Mutating a nanobody against a plant replication protein A subunit

A tyrosine on a helix, with phenylalanines in the nearby loops and strand, marks this largely hydrophobic site on replication protein A 14 kDa subunit B from flowering plants (Mesangiospermae). All structures and binding effects here come from computation, not experiment.

Target: MDTSSPAAFVNGALLRRYIGQKVRAVIQVIRSDVGSVIGKSTDDQQIVVKGSPQPPLTTYLEVIGIAETDNTIRAEVWTNFGDSFDVQNYNELCKLANGEFRHLFI

Starting nanobody: QVQLQESGGGLVQPGGSLRLSCAASGDISSILVMGWYRQSPGKQRELVATINVLVNIEHVYSVKGRFTISRENAKNAWYLQMNSLKPEDTGVYYCHAALAESGESWGQGTQVTVSS

Predicted structure:
């Protein structure tokens, strides 16, 4: 494992591969609670993102953080991605990043 | 199917600048990562810069600080701005696209020569 690697691109299905590691994911916000955001990954899995982002939030957020479980990320960085996002192609991007084209993401 | 066409190469003196362009046509929505590679004679092709289209992340690898990758949405075009050029930057520069469904496309290459 390369300890200097950038955050891994993940969707919900990939999160379990990176427990304990820094990940980058796009989340569709379902609700914002105190201390967490409940959202949906681009492949339609529920993800709990721990942390307190700065309001207002857009529908889609990019979250960089540490994968804690197969459905939980402890956030370090939040970025608003607006109210529309190409979720299908983000899943394709995750395939590239975790497959033969991974060198383009390091 | 994506077709890539580079332009902007040429002969330039050390310290000069060039802007390479990559025009894309075809299934533009399938483009996920655009990149620039270069190859000097007798050397392996090397990655120079990438831009991740969906999340708008740019990386510049071996020439950090002198080259910038950018895009122009209205023209489906990507650029490599090359400043403070050195003789070691001489080579053929290729535009590359990584596509949905794990595809890729390459341009034909454009020659850049940095020489007195």
């Amino acid at each position: 494992m390369d300890t200097s690697s950038p955050a891994a691109f993940v969707n919900g299905a990939l999160l379990r591969r990176y427990i304990g590691q820094k990940v980058r994911a796009v989340i569709q916000v379902i609700r914002s609670d105190v201390g967490s955001v409940i959202g949906k990954s681009t492949d339609d899995q529920q993800i709990v993102v721990k942390g307190s982002p700065q309001p207002p939030l857009t529908t889609y957020l990019e979250v960089i953080g540490i994968a804690e479980t197969d459905n939980t990320i402890r956030a370090e960085v939040w970025t608003n991605f607006g109210d529309s996002f190409d979720v299908q192609n983000y899943n394709e991007l995750c395939k590239l990043a975790n497959g033969e084209f991974r060198h383009l993401f390091i | 199917q994506v077709q890539l066409q580079e332009s902007g190469g040429g002969l330039v003196q050390p310290g000069g600048s060039l802007r390479l362009s990559c025009a894309a046509s075809g299934d533009i929505s399938s483009i996920l990562v655009m990149g620039w590679y270069r190859q000097s004679p007798g050397k392996q092709r090397e990655l120079v810069a990438t831009i991740n289209v969906l999340v708008n992340i740019e990386h510049v690898y071996s020439v950090k600080g002198r080259f910038t990758i950018s895009r122009e949405n209205a023209k489906n075009a990507w650029y490599l701005q090359m400043n403070s050029l050195k003789p070691e930057d001489t080579g053929v520069y290729y535009c590359h696209a990584a596509l949905a469904e794990s595809g890729e496309s390459w341009g034909q290459g454009t020659q850049v020569t940095v020489s007195s």

Numbering is sequential along each chain, not an antibody scheme. At the start, the binder's CDR1 lies against the target helix bearing N89, E92, L93 and L96, while CDR2 reaches target F9, F81 and Y90. CDR3 and the framework meet the target's tail, F101 to I106. Each variant is made from the reference, the best design so far, and compared with it.

1. A100L with E104D, both in CDR3, is a large predicted loss for binding. In the reference, A100 rests against target E92 and E104 against target F101. The variant has no reliable pose, so contacts cannot show whether the bulkier leucine or the shorter acid is responsible.

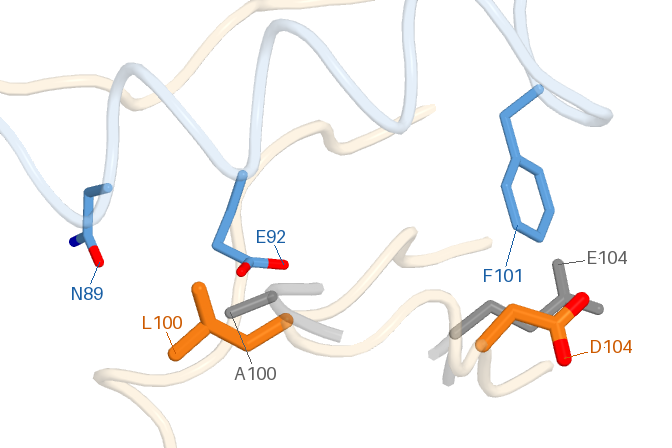
A100L and E104D near target N89, E92 and F101, with old side chains gray, new ones orange and target residues blue. These views use one predicted model apiece and draw its polar contacts as dashes; the text counts only contacts that most of the models share.

2. The CDR2 variant L54V, E58R is predicted to bind better. V54 keeps the leucine's contacts with target N89, Y90 and L93 and adds F85, while position 58 has no steady contact before or after. A compact branched side chain may suit this aromatic patch, although the added positive charge could also contribute. This variant becomes the reference.

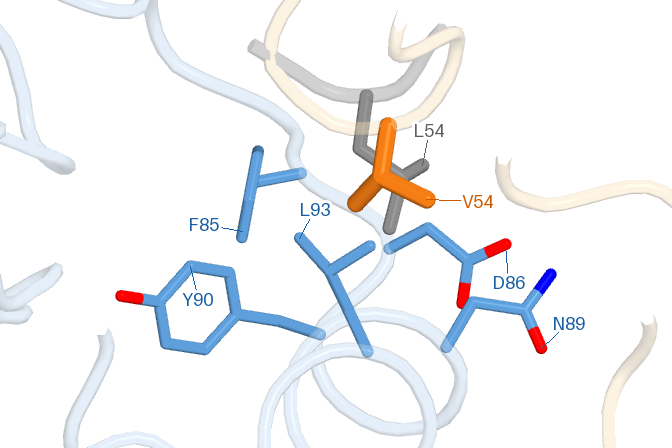
L54V beside target F85, N89, Y90 and L93.

3. With V54I, V55G, I57T and G103P, the modelled nanobody binds far less strongly than the reference. I54 trades target N89 for F81, and glycine gives up all of V55's packing on target F9, F81, F85 and Y90. Positions 57 and 103 lose their faint contacts. The pose shifts, breaking backbone hydrogen bonds from binder S29 to target N89 and binder E101 to target E92.

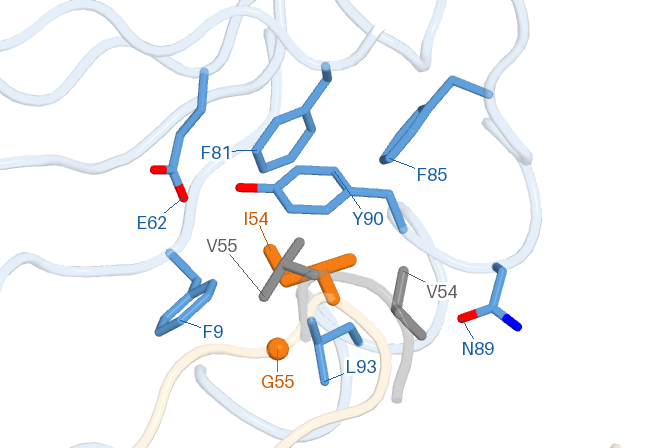
V54I and V55G among target F9, F81, F85 and Y90.

4. When V55G, I57T, S102A and G103R are introduced, predicted binding is greatly weakened. Position 55 again leaves the target's aromatic cluster, and T57 makes no steady contact. In CDR3, A102 packs against target F101, which R103 only grazes. Binder T50 and R58 gain contacts on the target's tail, but these apparently cannot replace the valine's burial.

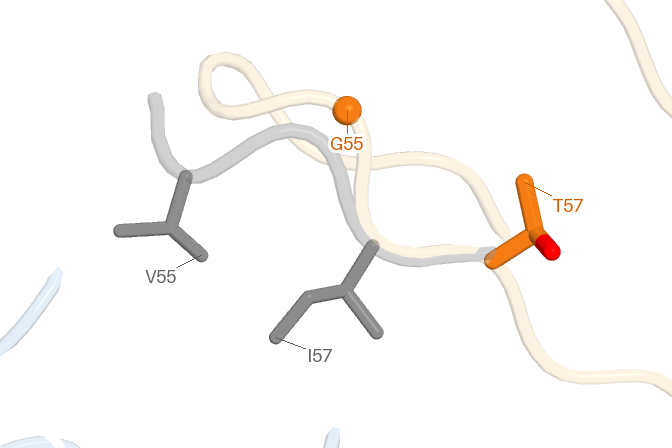
V55G and I57T, with the old binder laid onto the new pose and no target residue close enough to draw.

5. V54Y with V55I is a large loss for computed binding. Y54 reaches target F81 in place of N89, but I55 holds none of the valine's contacts, and binder N52 leaves target L93. Enlarging both neighbours may keep the loop from seating, so hydrophobicity alone seems insufficient.

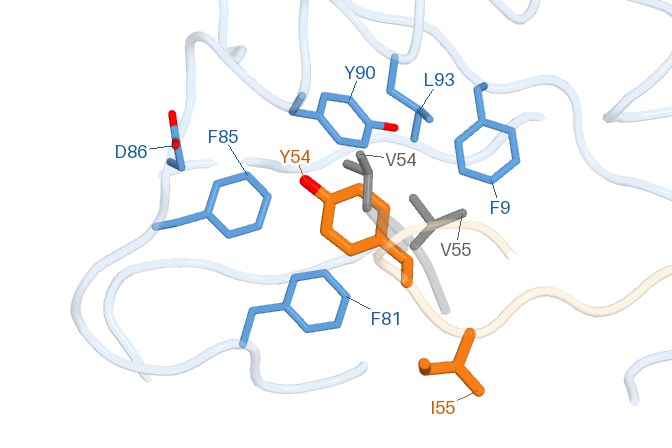
V54Y and V55I near target F9, F81, F85 and Y90.

6. The S29G, V33L, V54F, S102N variant is expected to bind much worse. L33 and F54 keep their predecessors' target partners, and N102 stays peripheral. However, G29 loses the backbone hydrogen bond to target N89, binder Y37 loses its bond to target H103, and binder V55 leaves target F9 and F81. The larger side chains may hold their own places at their neighbours' expense.

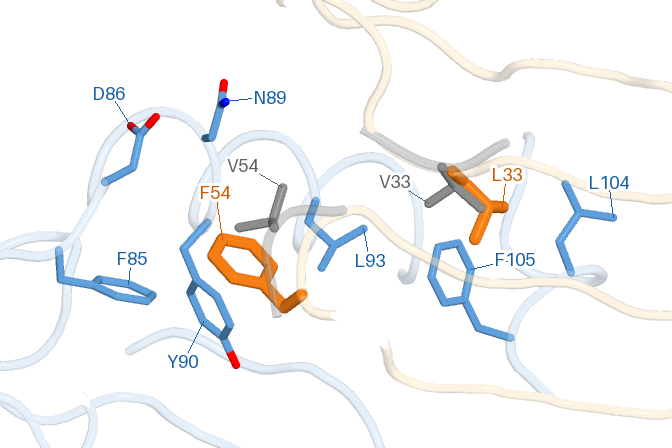
V54F and V33L with target F85, Y90, L93, L104 and F105.

7. Carrying T50A, N52K, L99V and A100K, the nanobody is predicted to bind far less strongly. A50 loses a light touch on target L104, and V99 still skims target L96. K52 keeps target L93, adds F105 and hydrogen-bonds to the L104 backbone. K100 swaps packing on target E92 for a bond to N89, while binder V55 leaves target F9. The new bonds may not repay the cost of putting charges against a greasy surface.

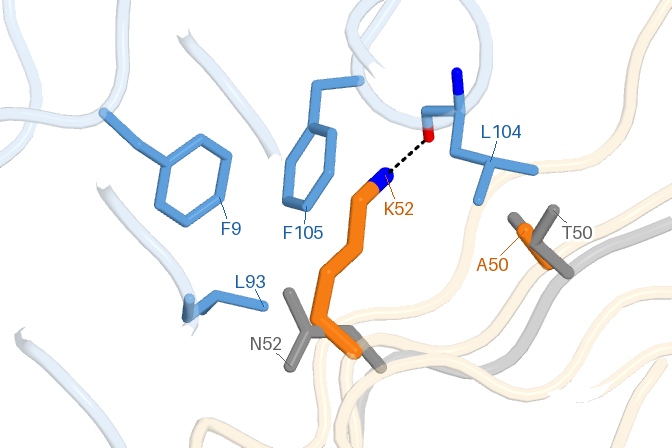
N52K and T50A near target F9, L93, L104 and F105.

8. When L32Y and V55I enter the reference, modelled binding is sharply weakened. In CDR1, L32 normally lies along target N89, E92, L93 and L96, while V55 sits among the target's rings. Both sites may be too snug for larger side chains, but no dependable pose emerges to test this.

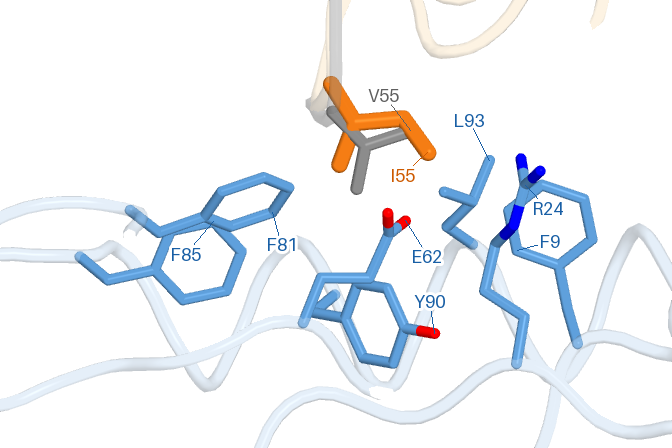
V55I with target F9, F81, F85 and Y90.

9. A98I with S102G, in CDR3, is a large predicted loss. I98 turns the alanine's faint contacts with target L96, F101 and L104 into real packing, and G102 remains marginal. Yet binder L32 leaves target L93, binder V33 leaves target L104, and binder Y37 loses its bond to target H103. Isoleucine may wedge the surfaces apart, or glycine may loosen the loop.

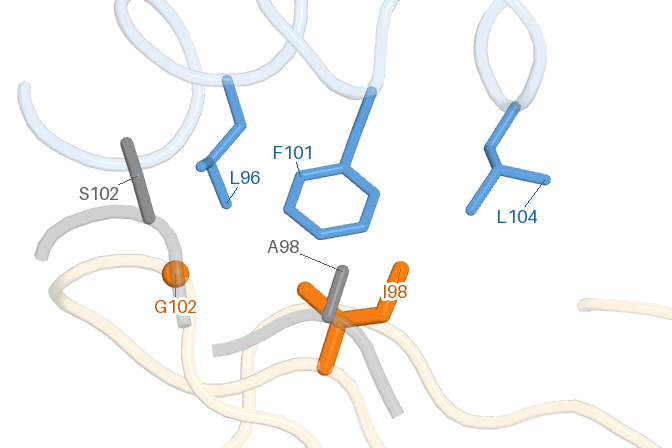
A98I and S102G beside target L96, F101 and L104.

10. The V54M, E104L variant binds much worse in the model. M54 stretches to target F9 and F81 while leaving N89, and binder L104 packs on target F101 as the glutamate did. The pose shifts, taking binder V55 off target F81 and Y90 and binder A100 off target E92. Methionine seems to compete for its neighbour's space.

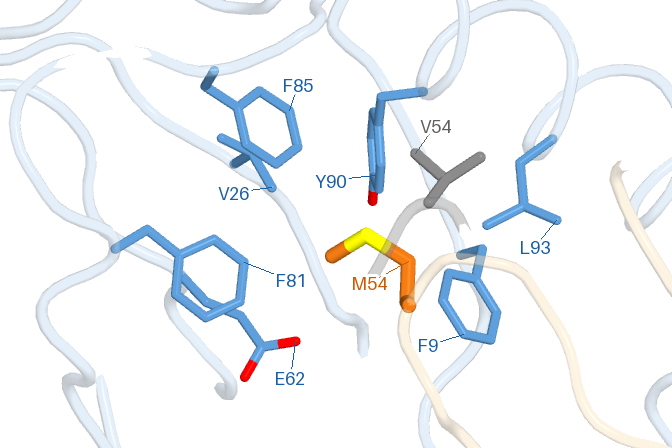
M54 from the V54M mutation among target F9, F81, F85, Y90 and L93.

11. With E101D and S102V, the nanobody is expected to bind about as strongly as the reference. D101 keeps the hydrogen bond to target E92, which uses the binder's backbone and so need not depend on side-chain length. V102 packs against target K95, L96 and F101, where serine made little contact, but brings no clear benefit. The reference stands.

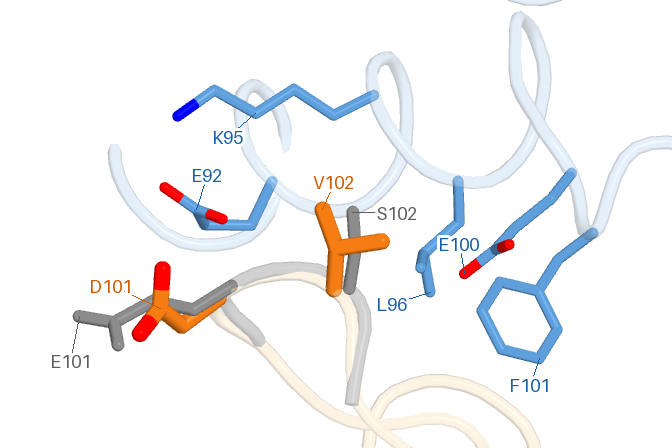
S102V and E101D near target E92, K95, L96 and F101.

12. When L32Q, T50Y, A98N and L99V are introduced, computed binding is greatly weakened. The pose is too uncertain to read. Polar amides replace L32 and A98, both of which face target L96, and a large ring replaces T50 beside target L104. Burying unpaired polar groups is costly, which is one plausible cause.

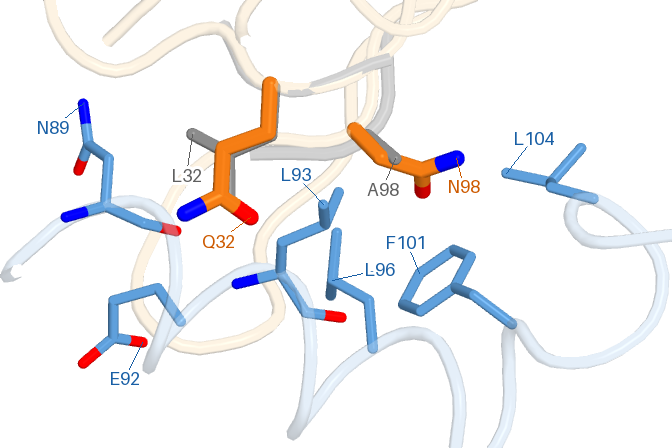
L32Q and A98N, laid onto the earlier design's pose, near target L93, L96, F101 and L104.

13. S29A with N52L is a predicted loss for binding. A29 keeps the backbone hydrogen bond to target N89. L52 abandons target L93 for F9 and F105, and binder V55 loses target F9. The leucine may be intruding on the valine's place instead of adding to the interface.

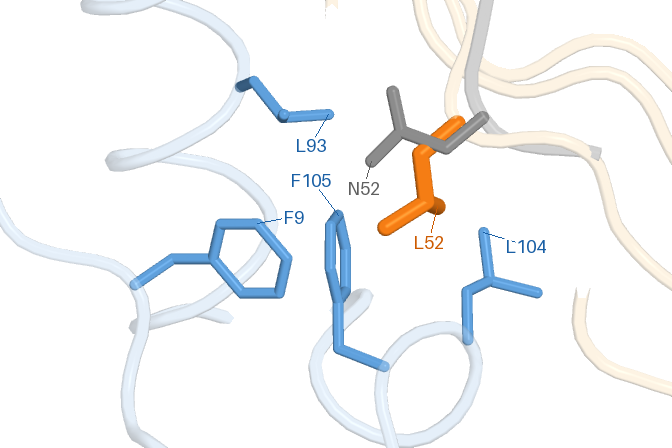
N52L among target F9, L93, L104 and F105.

14. The S29G, L32Y, V33I, G103V variant is modelled to bind much worse. Three mutations fall on CDR1 residues that hold target N89, L93 and F105, among others, and no credible pose results. Every variant so far that replaces L32 behaves this way, suggesting that the leucine matters, although it never changes alone.

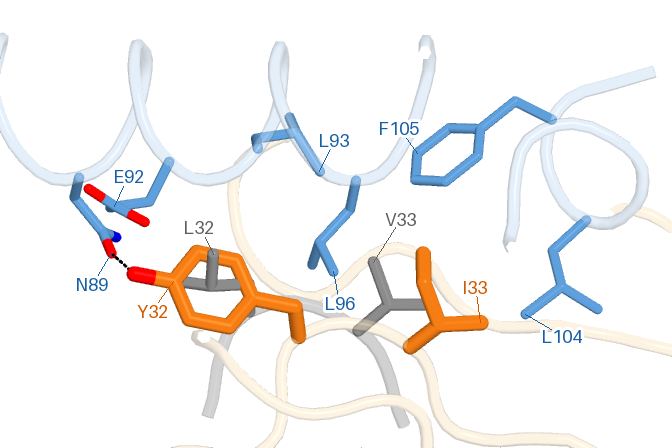
L32Y and V33I near target N89, L93, L96 and F105.

15. With V53F, N56V, I57T and A98V, the nanobody is predicted to bind more strongly. Two CDR2 positions that had no steady contact now engage: F53 packs on target F85, N89, Y90 and L93, and V56 on target F9 and R24. T57 sits clear, and V98 packs on target L96 and F101. Binder V54 trades target N89 for F81, and binder T50 bonds to the target's L104 backbone. The added hydrophobic burial probably outweighs the lost contacts of binder V33 with target L104 and binder Y37 with target H103. All four mutations are carried into the new reference.

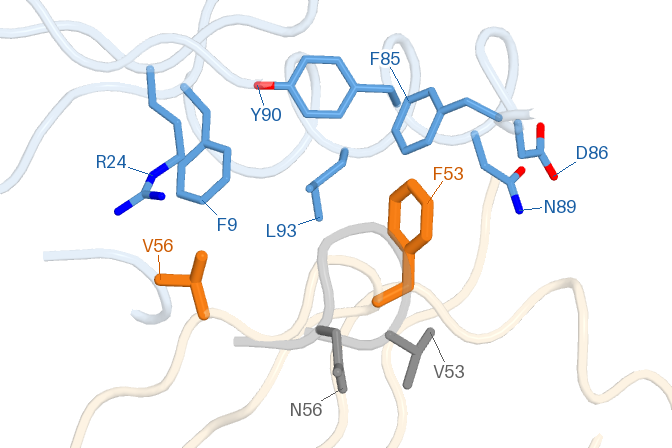
V53F and N56V against target F9, R24, F85, Y90 and L93.

16. When S30G and N52T are introduced, predicted binding is essentially unchanged. Position 30 stays off the target, while T52 keeps target L93 and adds F105. A small polar side chain appears to be tolerated here, and the reference is retained.

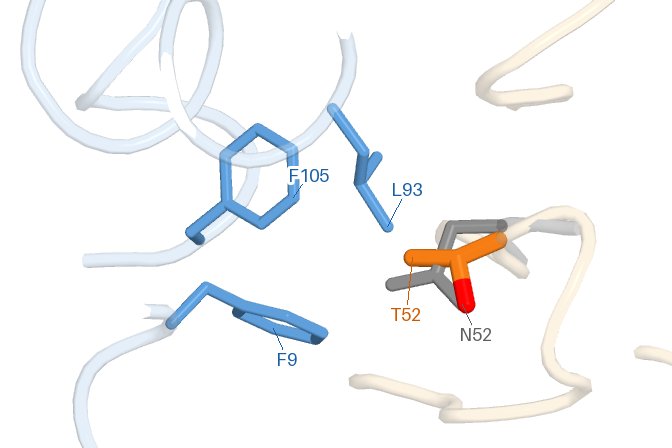
N52T near target F9, L93 and F105.

17. S29D, V33W, L99R and A100Y together are a large loss for modelled binding. The nanobody adopts a different pose, in which D29 no longer bonds to target N89. W33 moves from target F105 to L93, Y100 moves from target E92 to F105, and R99 only brushes target A97. The new bulk probably cannot fit the earlier arrangement.

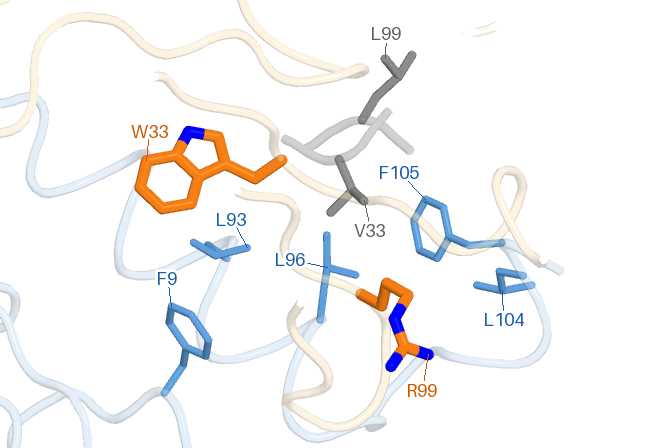
V33W and L99R with target L93, L96, L104 and F105.

18. The V56N, L99F, E101G, S102R variant is expected to bind worse. N56 keeps target F9 but loses R24, while F99 and G101 remain marginal. R102 packs on target L96 and F101 and forms a salt bridge with target E100. An exposed ion pair may not make up for losing the valine, though the looser glycine backbone could also be costly.

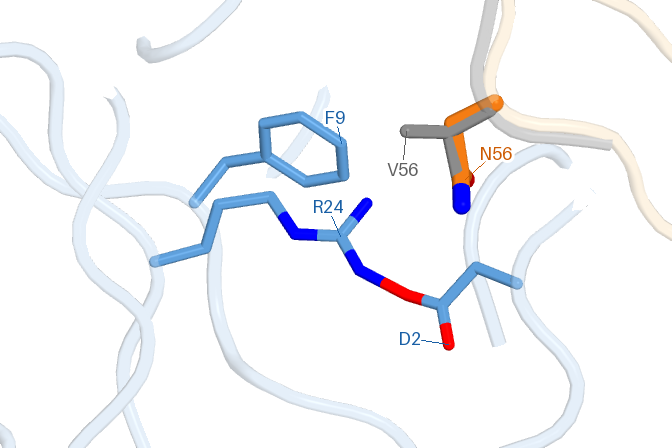
V56N near target D2, F9 and R24.

The best design overall is variant 15, which carries V53F, L54V, N56V, I57T, E58R and A98V. It has a confidently modelled interface and is predicted to bind better than the start.

Final nanobody: QVQLQESGGGLVQPGGSLRLSCAASGDISSILVMGWYRQSPGKQRELVATINFVVVTRHVYSVKGRFTISRENAKNAWYLQMNSLKPEDTGVYYCHAVLAESGESWGQGTQVTVSS

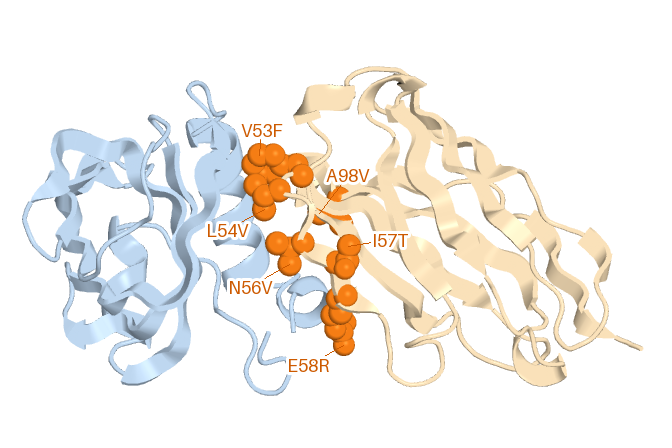
The final complex, with the target pale blue, the binder pale orange and side chains that differ from the start as orange spheres.

For this target, the predictions favor a hydrophobic CDR2 covering target F9, F81, F85, Y90 and L93, with an aromatic ring at binder position 53 and compact valines at 54 and 56. They also favor keeping V55, since every variant replacing it fares much worse, although it is not a main contact in the final model. On the target helix, they favor binder L32, a backbone hydrogen bond from position 29, and a small polar residue at 52. The target's tail is held by binder V33, L47, V98 and E104, with T50 and R58 hydrogen-bonding to its backbone.

The predictions weigh against larger side chains at binder positions 32, 33, 54, 55 and 100, and against lysine or leucine at 52. Extra contacts at 102 bring no evident gain. Because the mutations come in groups, these preferences are inferences, but the favored designs tend to fill unused hydrophobic space while preserving most existing packing.